Engineer: An asparagine juts from a target helix, facing the binder's sheet in the middle of the site. The target is ATP-dependent Lon protease from Mariprofundus, possibly just one domain, and the binder is an 83-residue minibinder.

Target: MVLVVANSSQNKCRLLIVEDDTALAALLEEYLSASNYDIQVVNDGSSAIELLDRQHFDVVLSDIMLPGASGIEVLKKAGGDFARIIVVLMTGYSGIEDALSAVKQGAYDFVSKPFQLPEMRVRLDNAAAYQRLLRQTQGTSPSDRSDHPDNKAEQAKAVKIYSSLQASGR

Starting binder: SKKEVLEIVKKVIEKQLELIEKGEAEDYEETVAVKIAKNEIIVVSVFGDNAYVRYRSPEGVVLLYAGAEGIRELIKELEELLS

Analyst: That is target Asn126, which hydrogen-bonds to binder Ser45. The binder's edge strands also pair with target backbone. Every structure and outcome here is computed, so binding is predicted and never measured.

Engineer: Take E29Q/G67K. Binder Glu29 makes a salt bridge with target Arg121 and touches Val122, while Gly67 has no steady partner.

Analyst: This mutant is predicted to improve binding greatly and becomes the working design. Gln29 hydrogen-bonds to Arg121, and Lys67 pairs its backbone with target Tyr162 and rests against Ser163. Longer strand pairing may help, though neither edit is tested alone.

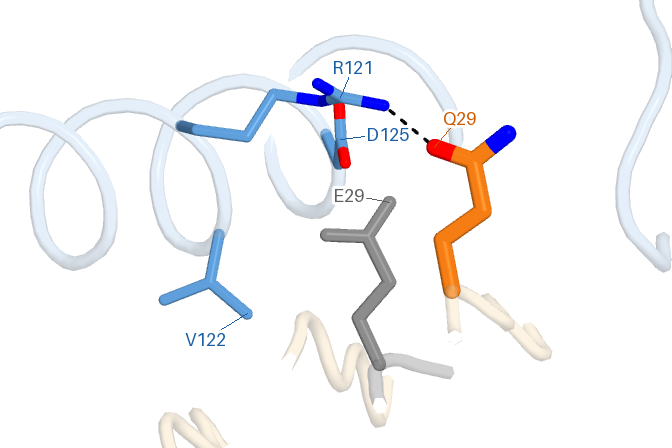
E29Q beside target Arg121, Val122 and Asp125, with the old side chain gray, the new one orange and target residues blue. Only one of the repeated predictions is pictured each time, with dashes for its possible hydrogen bonds; the text follows the consensus of the predictions, so the two can differ.

Engineer: What about V53P/R54K? Binder Val53 grazes target Asn126, and Arg54 lies against Tyr108, bonding to its backbone.

Analyst: It falls far behind in the prediction, with no reliable placement on the target. Proline lacks the backbone NH that a strand uses for pairing, so it may disrupt the binder's sheet.

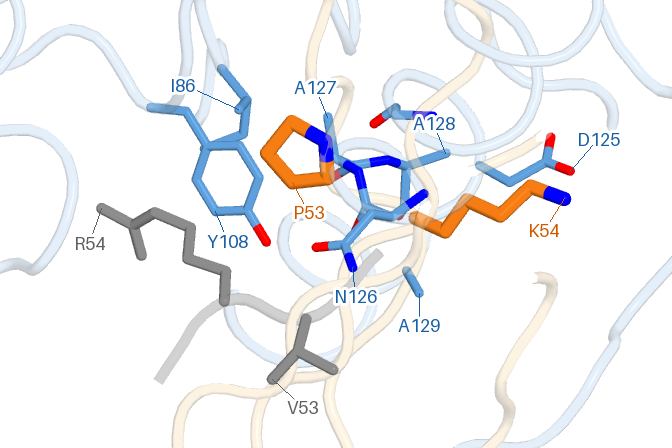
V53P/R54K overlaid on the working design's pose, near target Tyr108 and Asn126.

Engineer: And E30K/R56M? Binder Glu30 has no lasting contact, while Arg56 touches target Pro149 and forms a salt bridge with Glu154.

Analyst: The pair is predicted to impair binding severely, and the docking becomes uncertain. Methionine cannot supply that salt bridge, but the charge reversal at 30 could also matter.

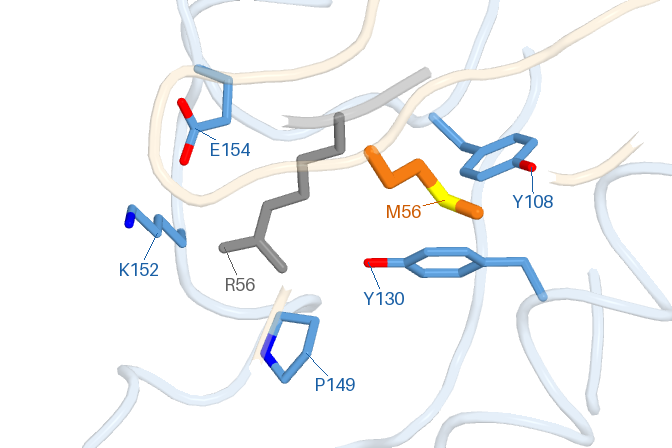
R56M overlaid on the working design's pose, near target Pro149 and Glu154.

Engineer: E30W/V61I changes Glu30 too. Binder Val61 touches target Glu154 and pairs with the backbone of Gln155, Lys157 and Ala158.

Analyst: Predicted binding is about unchanged, so the working design stays. Trp30 settles against target Val5 and Asn7, Ile61 keeps only the Lys157 pairing, and the binder shifts. Gains and losses may cancel.

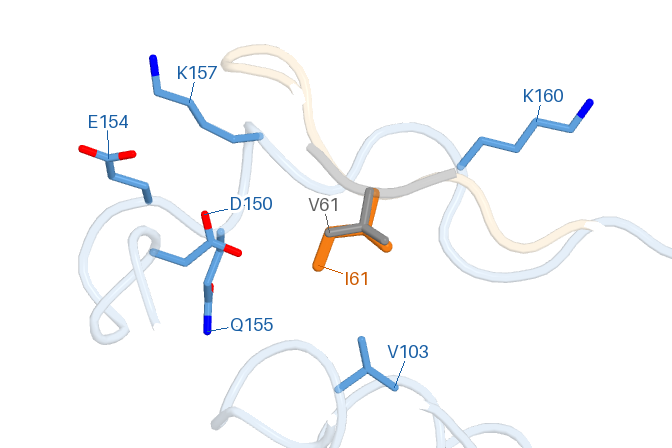
V61I with target Glu154, Gln155 and Lys157.

Engineer: How does V53K/E59Y fare? Binder Val53 only brushes target Asn126, and Glu59 has a salt bridge with Lys157.

Analyst: It comes out far behind in the prediction and finds no dependable pose. Tyrosine removes the charge pair, while lysine may suit the sheet less well than the branched valine.

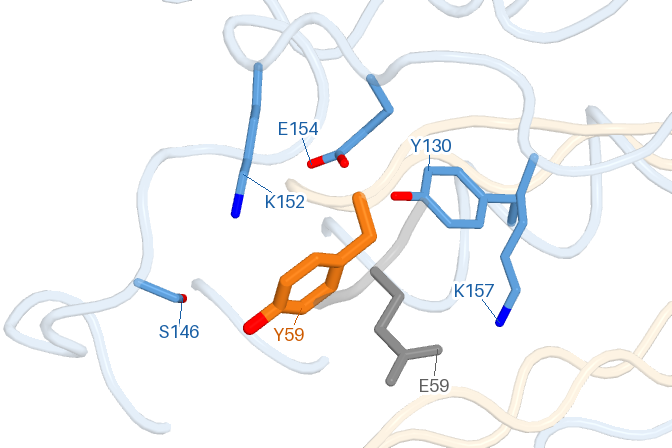
E59Y overlaid on the working design's pose, near target Glu154 and Lys157.

Engineer: Consider S45H/E59D/E69Q. Binder Ser45 hydrogen-bonds to target Asn126 and the Val122 backbone, Glu59 pairs with Lys157, and Glu69 skims Ser164.

Analyst: Predicted binding drops sharply. His45 bonds to target Asp125 in place of serine's partners, Asp59 touches Lys157 without a salt bridge, and Gln69 skims Gln166. Binder Phe47 also leaves target Pro118, so histidine may be too bulky against this helix.

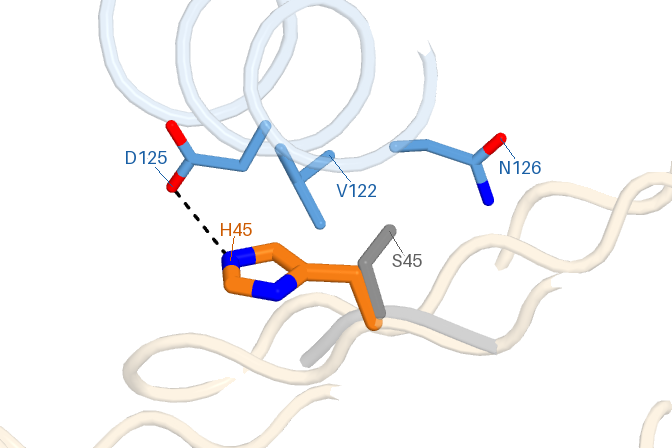
S45H with target Val122, Asp125 and Asn126.

Engineer: What of A51E/R56E/E69I? Binder Ala51 and Glu69 lightly touch target Val122 and Ser164 respectively, and Arg56 meets Pro149 and Glu154.

Analyst: The prediction puts it far behind, without a trustworthy pose. Glu56 would face acidic Glu154, so repulsion is plausible, though the other edits may contribute.

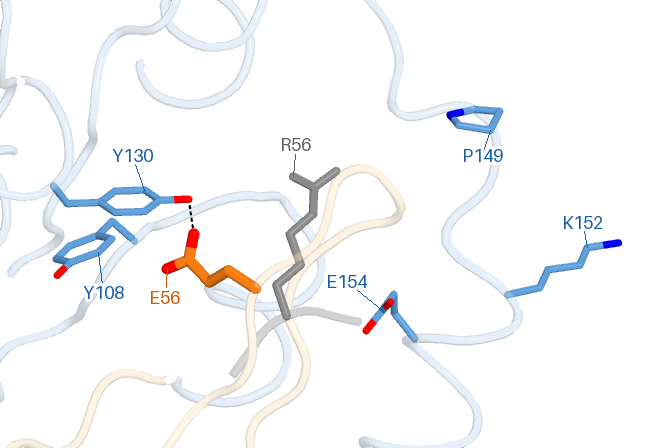
R56E with target Tyr108, Pro149 and Glu154.

Engineer: Now F47L/Y52D/L64F. Binder Phe47 covers target Pro118, Arg121 and Val122. Tyr52 bonds to Asp109 and lies along Val122, Arg123 and Asn126, while Leu64 touches Lys160.

Analyst: It comes out level in the prediction and is not adopted. Leu47 and Phe64 keep their partners. Asp52 sits near the like-charged Asp109 but adds a hydrogen bond to Asn126, perhaps compensating.

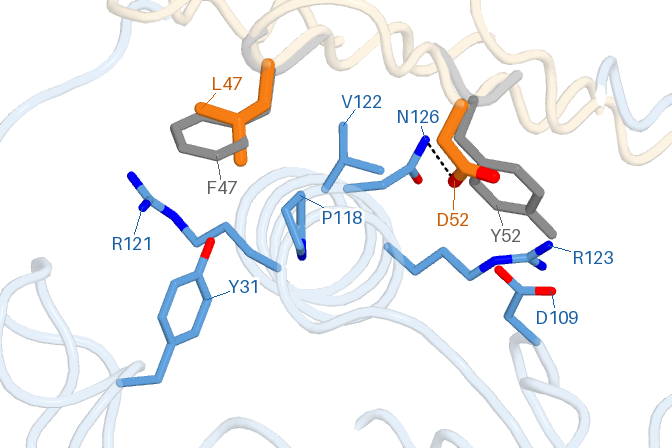
F47L/Y52D with target Asp109, Pro118, Val122 and Asn126.

Engineer: And A33K/K35Y/V53Q? Binder Ala33 and Lys35 pair with the backbone of target Val5 and Leu3. Ala33 also touches Ala129 and Leu133, Lys35 touches Leu133 and Thr137, and Val53 grazes Asn126.

Analyst: A large loss of binding is predicted, with no convincing placement. Lysine may not fit the alanine's nonpolar niche. Every Val53 replacement so far also loses the pose, though always alongside other edits.

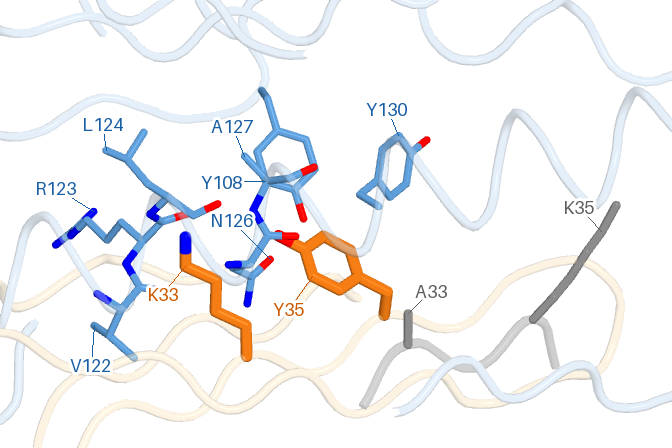
A33K/K35Y overlaid on the working design's pose, near target Asn126 and Tyr130.

Engineer: How about I41V/A51S? Binder Ile41 rests on target Tyr130 and Leu133, and Ala51 just reaches Val122.

Analyst: Predicted binding holds steady, and the working design stands. Val41 keeps Tyr130 but loses Leu133, and Ser51 still grazes Val122. That extra reach seems dispensable.

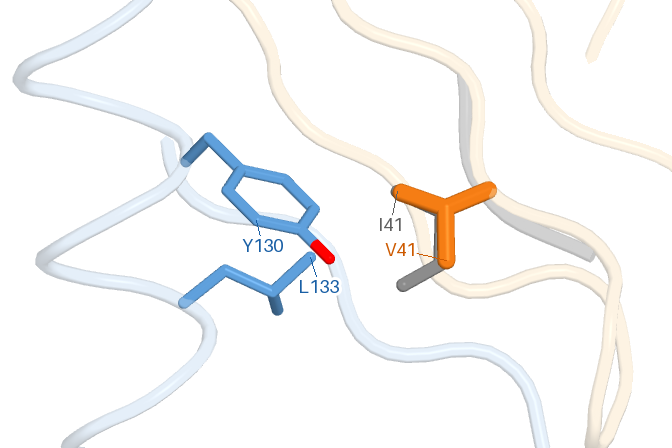
I41V with target Tyr130 and Leu133.

Engineer: Take E30D/E73L. Binder Glu30 has no stable partner, and Glu73 leans on target Tyr162.

Analyst: This is predicted to impair binding heavily. Asp30 remains free and Leu73 still touches Tyr162. Binder Val62 loses target Ala158 while Lys35 gains a bond to Thr137, but the contacts don't explain so large a drop.

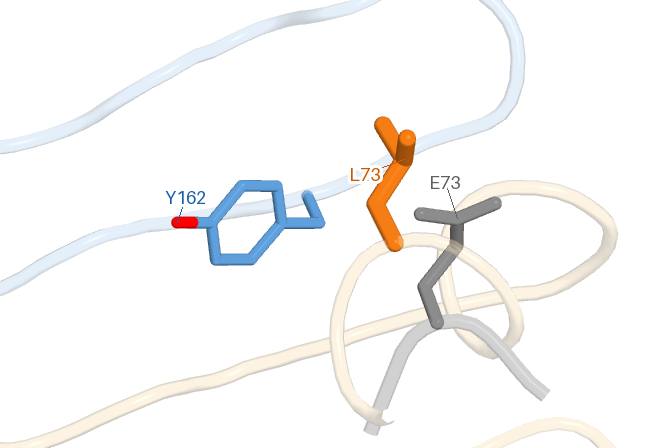
E73L with target Tyr162.

Engineer: What about D49N/R54N/R72K? Binder Asp49 and Arg72 make no steady contact, and Arg54 sits on target Tyr108, bonding to its backbone.

Analyst: It comes out plainly ahead in the prediction and becomes the working design. Asn54 keeps both interactions, while Asn49 and Lys72 stay free. Binder Arg56 now reaches Tyr108, Lys35 gains a salt bridge with target Asp147, and Glu59 loses its bridge to Lys157. The shorter Asn54 may make room for Arg56, but no edit is isolated.

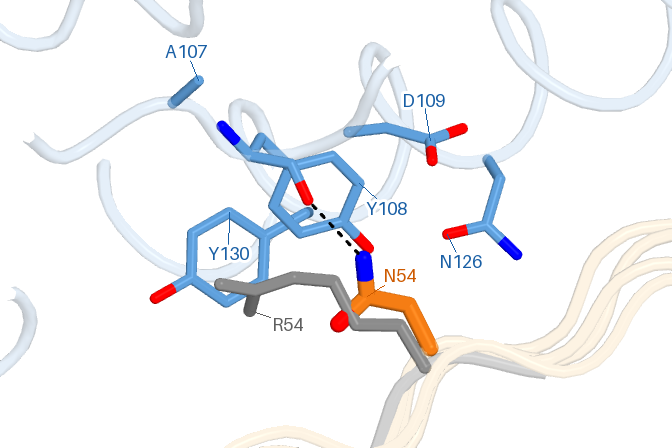
R54N with target Tyr108, Asp109 and Tyr130.

Engineer: Then K35L/N54R. Binder Lys35 meets target Leu3, Leu133, Thr137 and Asp147, and Asn54 holds Tyr108.

Analyst: Predicted binding weakens greatly, and the pose moves. Leu35 keeps every partner but Asp147. Arg54 adds target Tyr130 and a salt bridge with Glu154, yet binder Val43 and Ser45 lose hydrogen bonds to the target helix. Earlier designs accommodate Arg54, so the lost charge at 35 is a suspect, although both edits may matter.

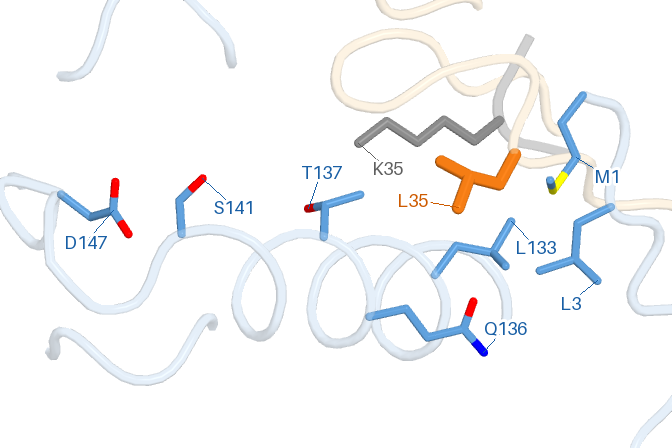
K35L with target Leu3, Leu133, Thr137 and Asp147.

Engineer: And R56K/L63V/Y65F? Binder Arg56 lies on target Tyr108 and Tyr130, bonding to the Tyr108 backbone. Leu63 touches Phe110 and Ile161 and pairs with Lys160 and Tyr162. Tyr65 touches Glu119 and Arg123 and pairs with Tyr162 and Ser164.

Analyst: That mutant is clearly behind in the prediction. Lys56 loses the hydrogen bond, Val63 keeps only the Lys160 pairing, and Phe65 lets go of Ser164. Binder Lys35 also loses target Asp147. These losses may add up.

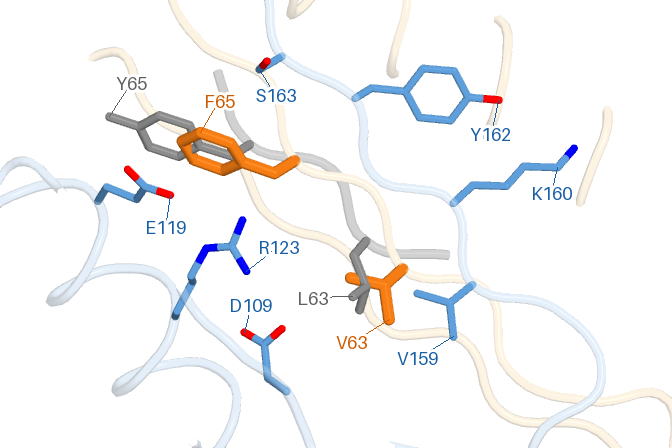
L63V/Y65F with target Glu119, Arg123, Lys160 and Tyr162.

Engineer: What does L63S/K67E do? Binder Leu63 has those same partners, and Lys67 now only brushes target Gln116 and Gln166.

Analyst: The prediction shows no real change, so it is not carried forward. Ser63 keeps only the Lys160 pairing, and Glu67 has no steady contact. Since Val63 loses the same partners, the previous drop more likely involves position 56 or 65.

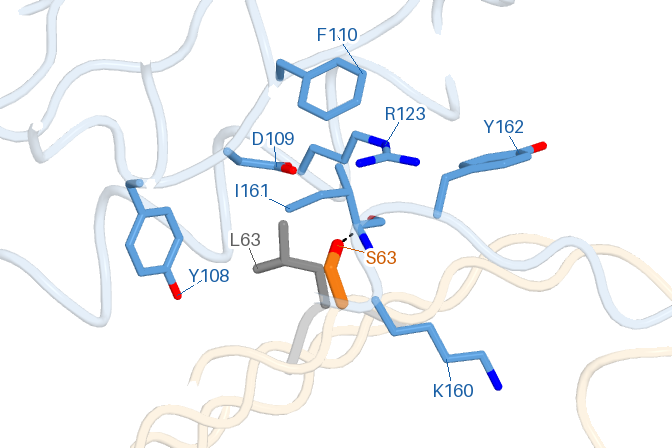
L63S with target Phe110, Lys160, Ile161 and Tyr162.

Engineer: And F47H/S57N/P58D? Binder Phe47 covers target Pro118, Arg121 and Val122, while Ser57 and Pro58 have no regular partners.

Analyst: It roughly ties the working design in the prediction and does not replace it. His47 keeps only Arg121, Asn57 stays free, and Asp58 grazes target Lys157. Pairing with target Leu3 and Val5 lapses, perhaps offset by a new backbone bond from binder Glu59 to target Ala158.

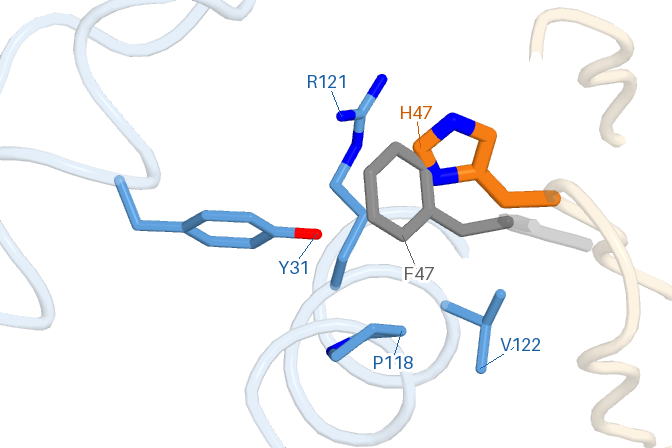
F47H with target Pro118, Arg121 and Val122.

Engineer: Which design is best overall?

Analyst: The one carrying E29Q/D49N/R54N/G67K/R72K. It is predicted to bind far better than the start, with a confidently modelled interface.

Final binder: SKKEVLEIVKKVIEKQLELIEKGEAEDYQETVAVKIAKNEIIVVSVFGNNAYVNYRSPEGVVLLYAKAEGIKELIKELEELLS

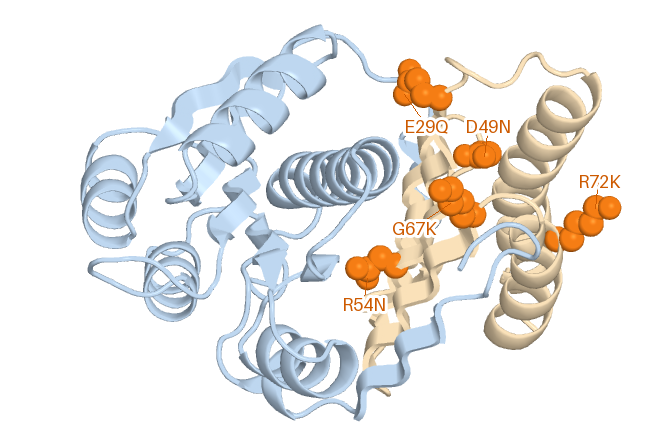
The final complex, with the target pale blue, the binder pale orange and side chains that differ from the start as orange spheres.

Engineer: So what does this target want from a binder?

Analyst: The predictions favor a sheet laid across the helix bearing target Asn126, with backbone pairing at both edges. Binder positions 33 and 35 pair with target Val5 and Leu3, while 61, 63 and 65 pair along Ala158 to Ser164.

Between those edges, they favor alanine at binder 33, nonpolar side chains at 41 and 43 against target Tyr130, and a small hydrogen-bonding serine at 45 for Asn126. Binder Asn54 and Arg56 hold target Tyr108, Lys35 supplies a positive charge for Asp147, and Tyr65 lies against Glu119 and Arg123. Binder positions 47, 52 and 63 appear more forgiving.

The predictions argue against bulk at 33 or 45, removing the charge at 35, and replacing Val53 or Arg56, although each warning rests on combined edits. They also caution against judging by new contacts alone, since a mutant can gain a salt bridge and still fall far behind.